# Side-chain swaps in a nanobody against polyhydroxyalkanoic acid synthase

The target, from bacterial polyhydroxyalkanoic acid synthase: MSNKITVTVPHNLGVETARKRLAERIEALQREYVDKVAQSEVIWSGDVATVRVAALGQTATAQMTVLPELVRIEVQLPWLLAKLSGALQGFISHNANDVLRIGAKKS

The starting nanobody: QVQLQESGGGLVQAGGSLRLSCAASGYPISILDVGWYRQAPGKEREFVAAIRDDGSTGYADSVKGRFTISRDNAKNTVYLQMNSLKPEDTAVYYCAALRYYGLYVITYWGQGTQVTVSS

Predicted structure:
Amino acid sequence: MSNKITVTVPHNLGVETARKRLAERIEALQREYVDKVAQSEVIWSGDVATVRVAALGQTATAQMTVLPELVRIEVQLPWLLAKLSGALQGFISHNANDVLRIGAKKS
Amino acid sequence: QVQLQESGGGLVQAGGSLRLSCAASGYPISILDVGWYRQAPGKEREFVAAIRDDGSTGYADSVKGRFTISRDNAKNTVYLQMNSLKPEDTAVYYCAALRYYGLYVITYWGQGTQVTVSS
Repeated sequence: MSNKITVTVPHNLGVETARKRLAERIEALQREYVDKVAQSEVIWSGDVATVRVAALGQTATAQMTVLPELVRIEVQLPWLLAKLSGALQGFISHNANDVLRIGAKKS
Repeated sequence: QVQLQESGGGLVQAGGSLRLSCAASGYPISILDVGWYRQAPGKEREFVAAIRDDGSTGYADSVKGRFTISRDNAKNTVYLQMNSLKPEDTAVYYCAALRYYGLYVITYWGQGTQVTVSS
């Protein structure tokens, strides 16, 4: 049985700016954390990113949909790793809100 | 530090049964998630079964109904009962224990035990 997480983050940056900030954060997270312990892949198709992370013979997937005033992130975890769901939801919410926040510090 | 030692592998005819054991030391298995993985020659290591610290269990579709994972906290040991064995179950079976630190998952692996199922 798999576990699903949905995070919705509002913003008013518009699709182009939100997509750019999210893409940059995803790349940084891949290098800093994910690539050290797993293999990962991020594929953009328009304003939707599909993320695949493979470790422990298991695959987790996420779909990130960038809309004009919100971003929806849907994660599917394999049953074995379902314990991570709470921490992962917090991590995703924190990072997405951080990069999409209006009035956040510049440069 | 968790150390894991598998045992119970061997040669068995199709339709037969084996019970694998994974004895742990250095940490109580009652608070770990413990699982079994297998790797056939030329293939990637694949998930077989796991038992969580809360006692819930999960199985790969290919083994559901034939394999049963269990644990004995007093012996600090996890078992994999394998029934109705098929030649495609032939592999080295590895025990793994998972320890969580937030988003970090520390995985401890045993050395593996060979299971060979002849037709």

The site combines a largely hydrophobic helical stretch of the target, from Trp79 to Phe91 and including the charged Lys83, with a strand-and-loop segment from Ala55 to Gln58. Numbering runs sequentially along each chain, without an antibody scheme. Every structure and change in binding here is computed, not measured. Each round builds on, and is compared with, the parent sequence, meaning the best design so far.

## Round 1: Y100F and V105I

In the binder's CDR3, Tyr100 hydrogen-bonds to the target's Leu80 backbone and rests against its Lys83 and Leu84, while Val105 meets target Leu84. How do Y100F and V105I change binding?

Result: They boost predicted binding, and the variant becomes the parent sequence. Phe100 loses the hydrogen bond but keeps the packing, and Ile105 adds target Leu56. Together they probably suit this greasy patch better.

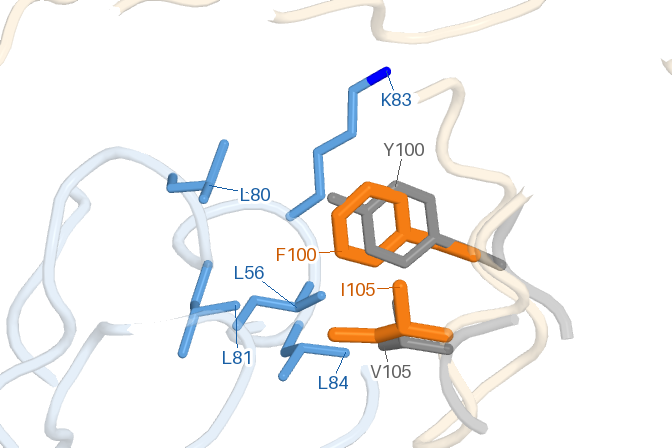
Y100F and V105I beside target Leu56, Leu80, Lys83 and Leu84, with old side chains gray, new ones orange and target residues blue. In every panel, a dashed line is a polar contact in that particular model; a bond that most other predictions lack is treated as absent in the text.

## Round 2: D33E and T107P

Binder Asp33, in CDR1, forms a salt bridge with target Lys83, and Thr107, in CDR3, touches target Leu56. How do D33E and T107P alter the interaction?

Result: The modelled interaction is diminished, so neither swap stays. Pro107 still touches target Leu56, but Glu33 trades the salt bridge for contact with target Leu80. The longer acid may put its charge out of position.

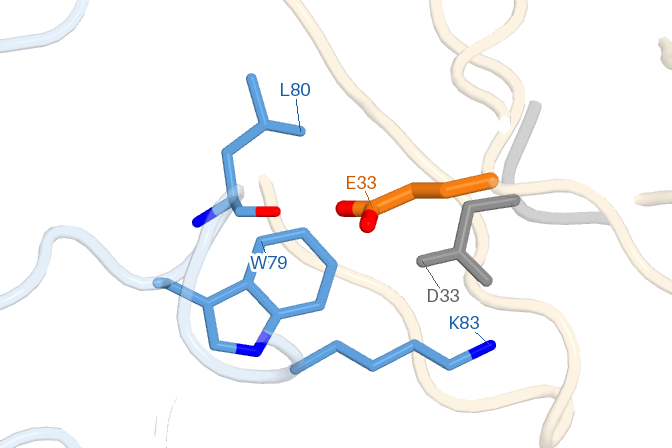
D33E beside target Trp79, Leu80 and Lys83.

## Round 3: L98Y and F100D

In CDR3, Leu98 lies against target Leu56 and Leu80, and Phe100 against target Lys83 and Leu84. Do L98Y and F100D leave the target bound more firmly?

Result: No, less firmly, by prediction, and the parent sequence stands. Asp100 gains a salt bridge to target Lys83, but Tyr98 loses target Leu80 and binder Thr107 loses target Leu56. The added charge pair apparently cannot repay the lost packing.

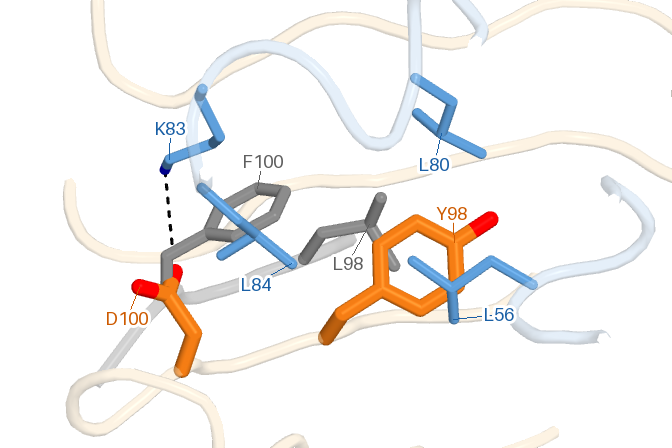
L98Y and F100D among target Leu56, Leu80, Lys83 and Leu84.

## Round 4: T57V and G102L

Thr57, in CDR2, grazes target Trp79, while Gly102, in CDR3, just reaches target Leu84 and Ala87. What is the verdict on T57V and G102L: tighter, looser or the same?

Result: Far looser, as computed, and both are dropped. The variant cannot be placed reliably on the target, so its contacts are unknown. Leucine might not fit where glycine does, but that is conjecture.

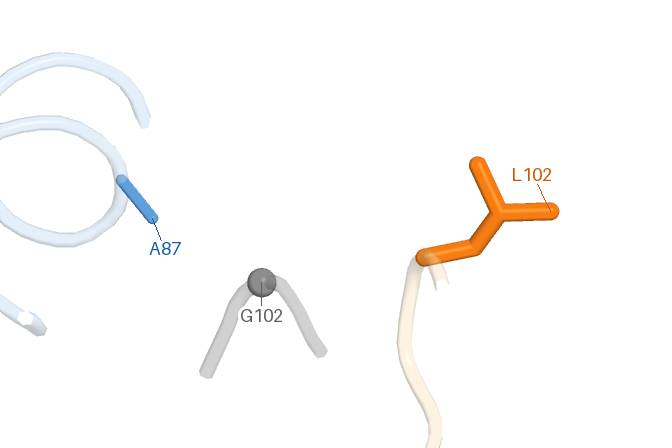
G102L near target Ala87, with the variant laid onto the parent sequence's pose.

## Round 5: L32Y and Y104R

Leu32, in CDR1, has no consistent contact with the target, and Tyr104, in CDR3, only brushes target Tyr33. True or false: with L32Y and Y104R, the nanobody binds less tightly than the parent sequence?

Result: False; it is predicted to bind more tightly, and both swaps carry forward. Neither new residue holds a lasting contact, and binder Thr107 slips back from target Leu56. The contacts do not explain this gain.

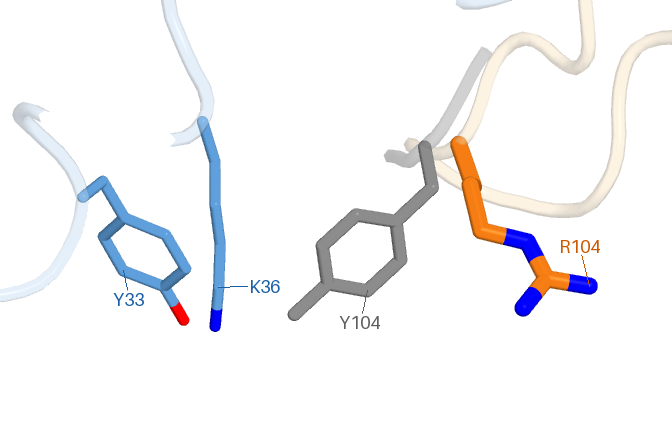
Y104R near target Tyr33 and Lys36.

## Round 6: I31G and R52G

Ile31, in CDR1, has no regular partner on the target. Arg52, in CDR2, leans on target Met1 and Trp79 and hydrogen-bonds to the latter's backbone. What do I31G and R52G do to binding?

Result: They erode predicted binding and are set aside. Gly31 remains disengaged, and Gly52 scarcely reaches target Trp79. Losing arginine's packing and hydrogen bond is a plausible cost, though the glycines may also loosen the loops.

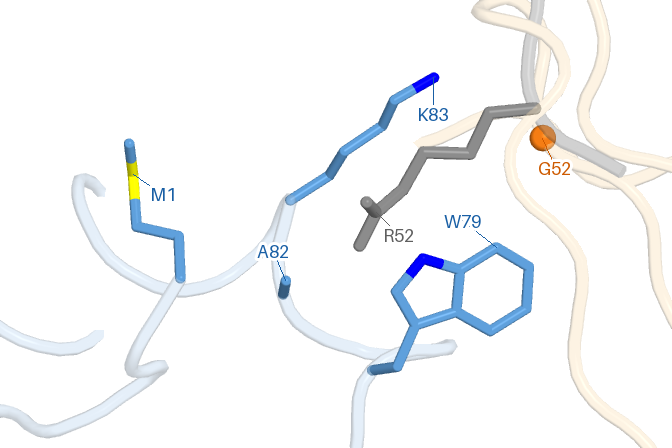
R52G beside target Met1, Trp79, Ala82 and Lys83.

## Round 7: R52K and L98I

Binder Arg52 still engages target Met1 and Trp79, while binder Leu98 now rests only on target Leu80. How is the interaction altered by R52K and L98I?

Result: The computed interaction is enhanced, giving a new parent sequence. Lys52 leaves target Met1 but keeps the Trp79 packing and hydrogen bond. Ile98 shifts to target Leu56, which binder Phe100 now reaches too. Better coverage of that leucine may outweigh the packing that binder Asp33 and Phe47 lose against target Lys83 and Gln58, respectively.

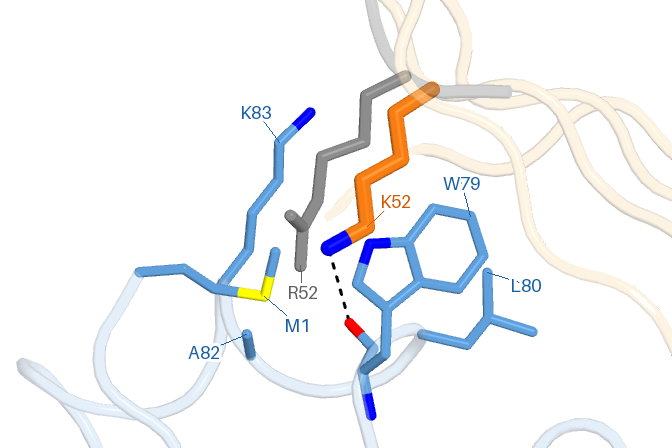
R52K beside target Met1, Trp79, Leu80 and Lys83.

## Round 8: L103E and T107Q

In CDR3, Leu103 nestles against target Ala87, Leu88 and Phe91, and Thr107 skims target Leu56. Is the target held more firmly with L103E and T107Q?

Result: No, less firmly in the model, so neither is kept. Glu103 retains only target Phe91, although Gln107 meets target Leu56 and binder Ala50 gains target Leu80. A carboxylate is probably a poor match for this nonpolar end of the site.

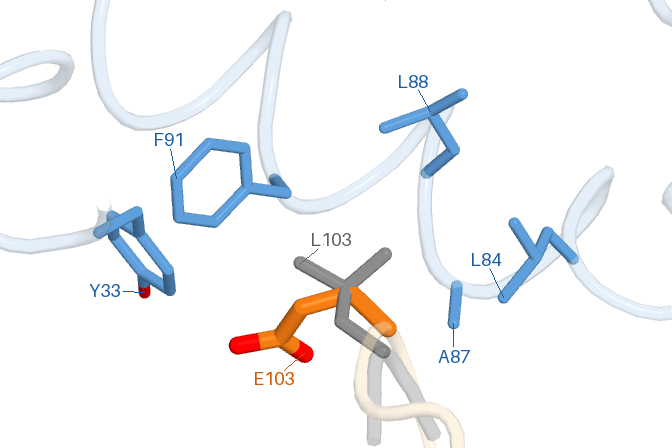
L103E facing target Ala87, Leu88 and Phe91.

## Round 9: A50N and D53Y

In CDR2, Ala50 sits against target Trp79, and Asp53 forms a salt bridge with target Lys83. Tighter, looser or the same with A50N and D53Y?

Result: Far looser, by prediction, and the parent sequence stays. The binder shifts on the target, with Asn50 touching target Trp79 and Leu80, and Tyr53 lying against target Lys83. The lost salt bridge and a polar amide among hydrophobic neighbours could both contribute.

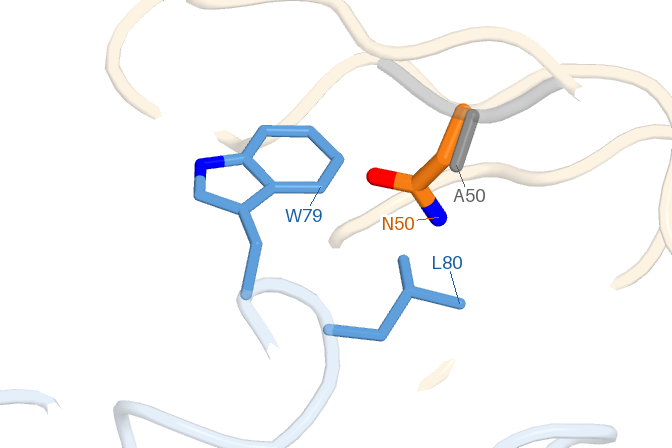
A50N beside target Trp79 and Leu80.

## Round 10: K52S and G58N

In CDR2, Lys52 lies along target Trp79 and hydrogen-bonds to its backbone, while Gly58 hardly meets that tryptophan. True or false: K52S with G58N weakens binding?

Result: True, predicted binding is weaker, and both are discarded. Both new residues touch target Trp79, but Ser52 hydrogen-bonds to target Lys83 instead, and the binder's framework Phe47 loses target Leu80. The new contacts seem worth less than the old.

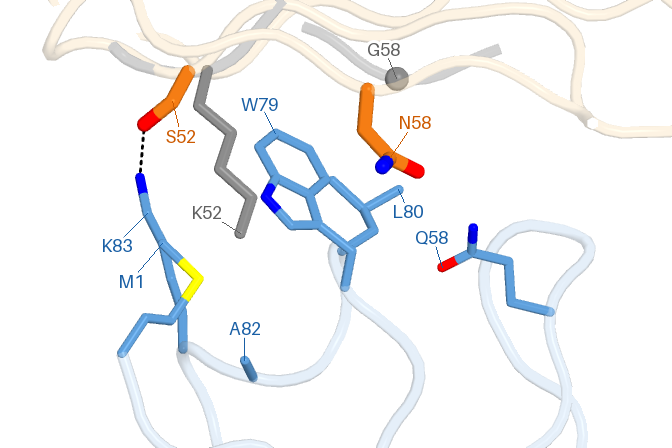
K52S and G58N near target Gln58, Trp79, Leu80 and Lys83.

## Round 11: D53P and F100W

Binder Asp53 pairs with target Lys83, and binder Phe100 covers target Leu56, Lys83 and Leu84. How does binding respond to D53P and F100W?

Result: Modelled binding erodes, leaving the parent sequence unchanged. Trp100 adds target Leu81, but Pro53 makes no stable contact, and binder Asp33 also loses its salt bridge. Depriving target Lys83 of its acidic partners likely outweighs any benefit of the larger ring.

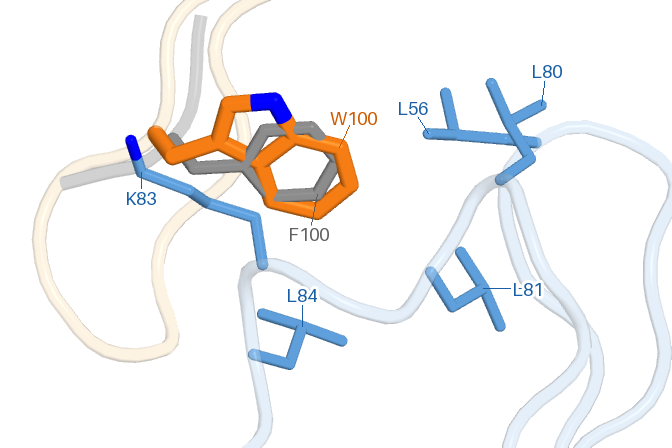
F100W among target Leu56, Leu81, Lys83 and Leu84.

## Round 12: F100Y and I105V

Binder Phe100 and Ile105 share target Leu56 and Leu84, and the ring also meets target Lys83. Do F100Y and I105V give a firmer hold?

Result: No, the predicted hold is less firm, so neither stays. Tyr100 regains the hydrogen bond to target Leu80 but loses target Leu56, while Val105 keeps isoleucine's partners. Binder Lys52 gains target Leu80, and binder Arg104 comes near the like-charged target Lys36. As in round 1, hydrophobic fit seems to matter more than this hydrogen bond.

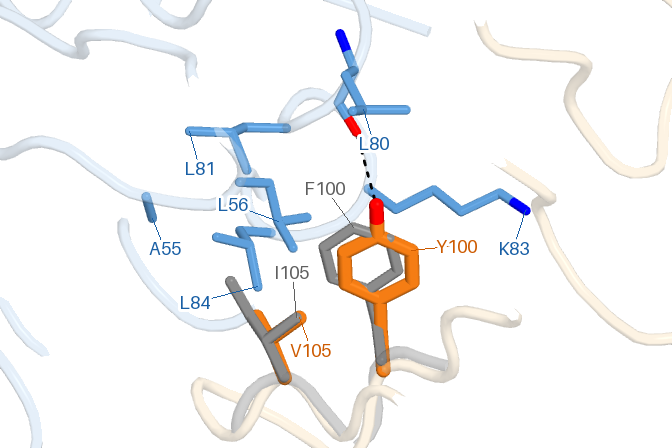
F100Y and I105V beside target Leu56, Leu80, Lys83 and Leu84.

## Round 13: K52Y and T57Y

Binder Lys52 holds target Trp79 by packing and a backbone hydrogen bond, whereas binder Thr57 merely grazes it. What happens to the interaction with K52Y and T57Y?

Result: The predicted interaction is diminished, and both are dropped. Tyr52 hydrogen-bonds to the backbones of target Trp79 and Leu80 and lies against both, plus target Lys83. Tyr57 stays marginal. These richer contacts do not account for the decline.

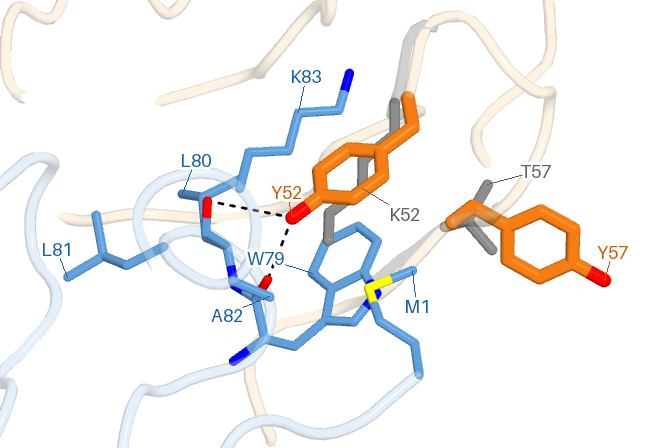
K52Y and T57Y near target Trp79, Leu80 and Lys83.

## Round 14: F100L and T107H

Binder Phe100 spans target Leu56, Lys83 and Leu84, while binder Thr107 lightly touches target Leu56. Your verdict on F100L and T107H: tighter, looser or the same?

Result: Far looser in the model, so the parent sequence holds. Leu100 exchanges target Leu56 for target Leu81, and His107 remains peripheral. A flat ring may bridge loop and helix better than leucine, though the histidine could share the blame.

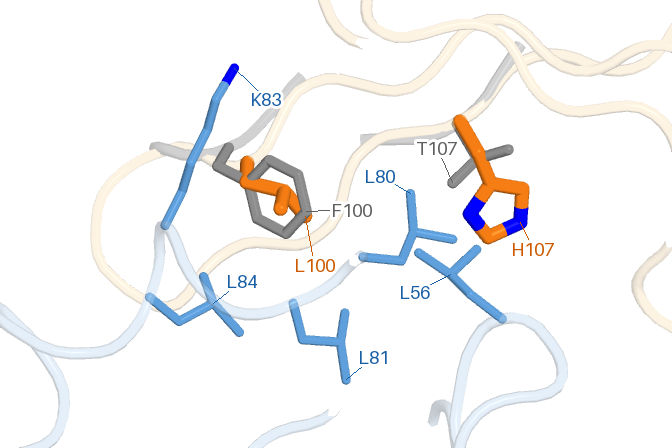
F100L and T107H beside target Leu56, Leu81, Lys83 and Leu84.

## Round 15: G58V and I105T

Binder Gly58 sits at the fringe of target Trp79, and binder Ile105 contacts target Leu56 and Leu84. True or false: the variant with G58V and I105T binds less tightly?

Result: True, far less tightly as computed, and neither is retained. Val58 meets target Trp79, but Thr105 loses target Leu84 and binder Phe47 loses target Leu80. A hydroxyl among leucines and crowding at binder position 58 are both plausible costs.

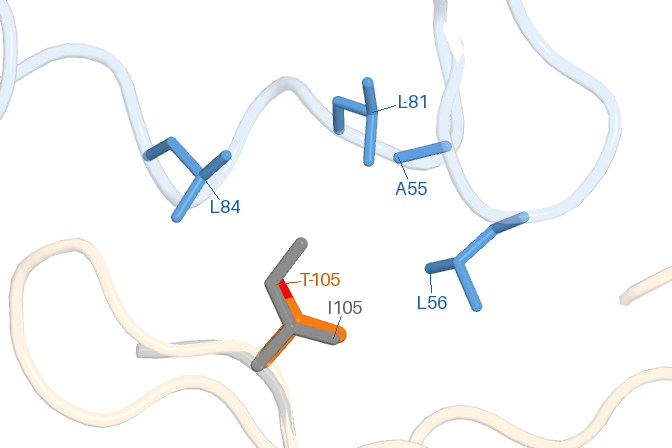
I105T among target Ala55, Leu56, Leu81 and Leu84.

## Round 16: G58I and I105Y

Again, binder Gly58 only brushes target Trp79, and binder Ile105 links target Leu56 and Leu84. How do G58I and I105Y change binding?

Result: They sharply erode predicted binding and are left behind. Ile58 reaches target Trp79 while binder Ala50 loses it, and Tyr105 trades target Leu84 for target Ala55. The extra bulk may displace existing packing at either position.

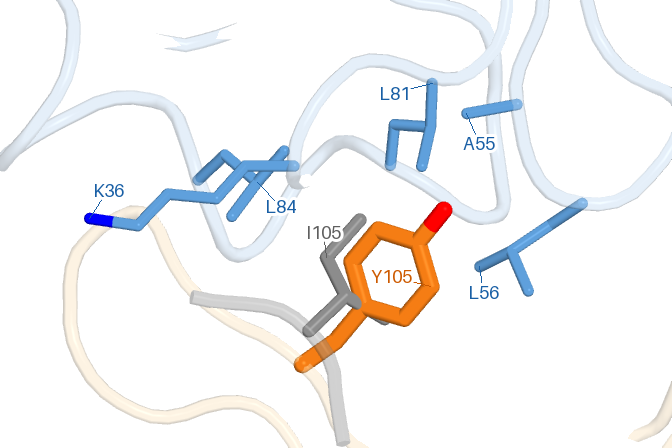
I105Y near target Ala55, Leu56 and Leu84.

## Round 17: K52G and I105V

Binder Lys52 rests on target Trp79 and bonds to its backbone, and binder Ile105 touches target Leu56 and Leu84. How do K52G and I105V alter the interaction?

Result: The modelled interaction is diminished, and the parent sequence stands. Gly52 all but loses target Trp79, and Val105 keeps only target Leu56. Both shorter residues probably leave gaps.

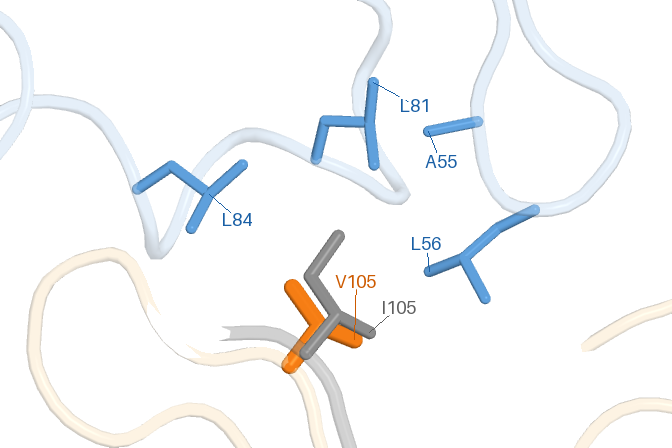
I105V beside target Ala55, Leu56, Leu81 and Leu84.

## The best design and what the target wants

The best design comes from round 7 and carries L32Y, R52K, L98I, Y100F, Y104R and V105I. It is predicted to bind far better than the start, with a confidently modelled interface.

Its sequence: QVQLQESGGGLVQAGGSLRLSCAASGYPISIYDVGWYRQAPGKEREFVAAIKDDGSTGYADSVKGRFTISRDNAKNTVYLQMNSLKPEDTAVYYCAAIRFYGLRIITYWGQGTQVTVSS

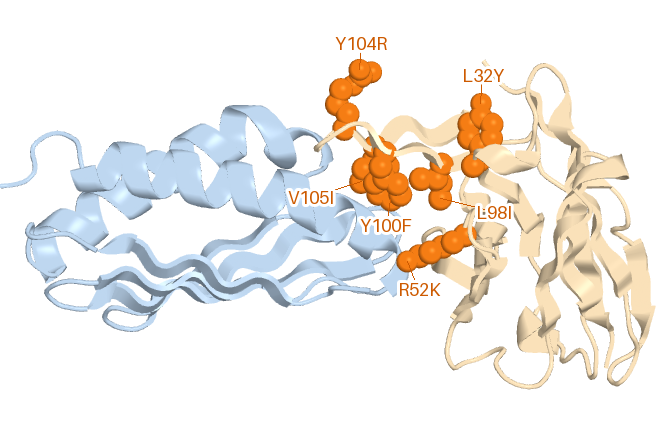
The whole final complex, with the target pale blue, the binder pale orange and side chains that differ from the start as orange spheres.

Because the swaps come in pairs, preferences at single positions are inferences. The predictions favor a hydrophobic CDR3: Ile98 on target Leu56, Phe100 and Ile105 bridging target Leu56 and Leu84, and Leu103 against target Ala87, Leu88 and Phe91. From the binder's framework, Tyr37 hydrogen-bonds to the target's Leu56 backbone and Phe47 covers target Leu80.

Around that core, they favor the short acids of binder Asp33 and Asp53 paired with target Lys83. Target Trp79 is best served by the binder's small Ala50 and by its Lys52, which hydrogen-bonds to the tryptophan's backbone.

They disfavor variants that put polar or charged groups against the target's leucines, break the salt bridges to its Lys83, shorten binder Lys52, or enlarge binder Gly58 and perhaps Gly102. An added contact is no guarantee of better predicted binding, especially when it displaces hydrophobic packing.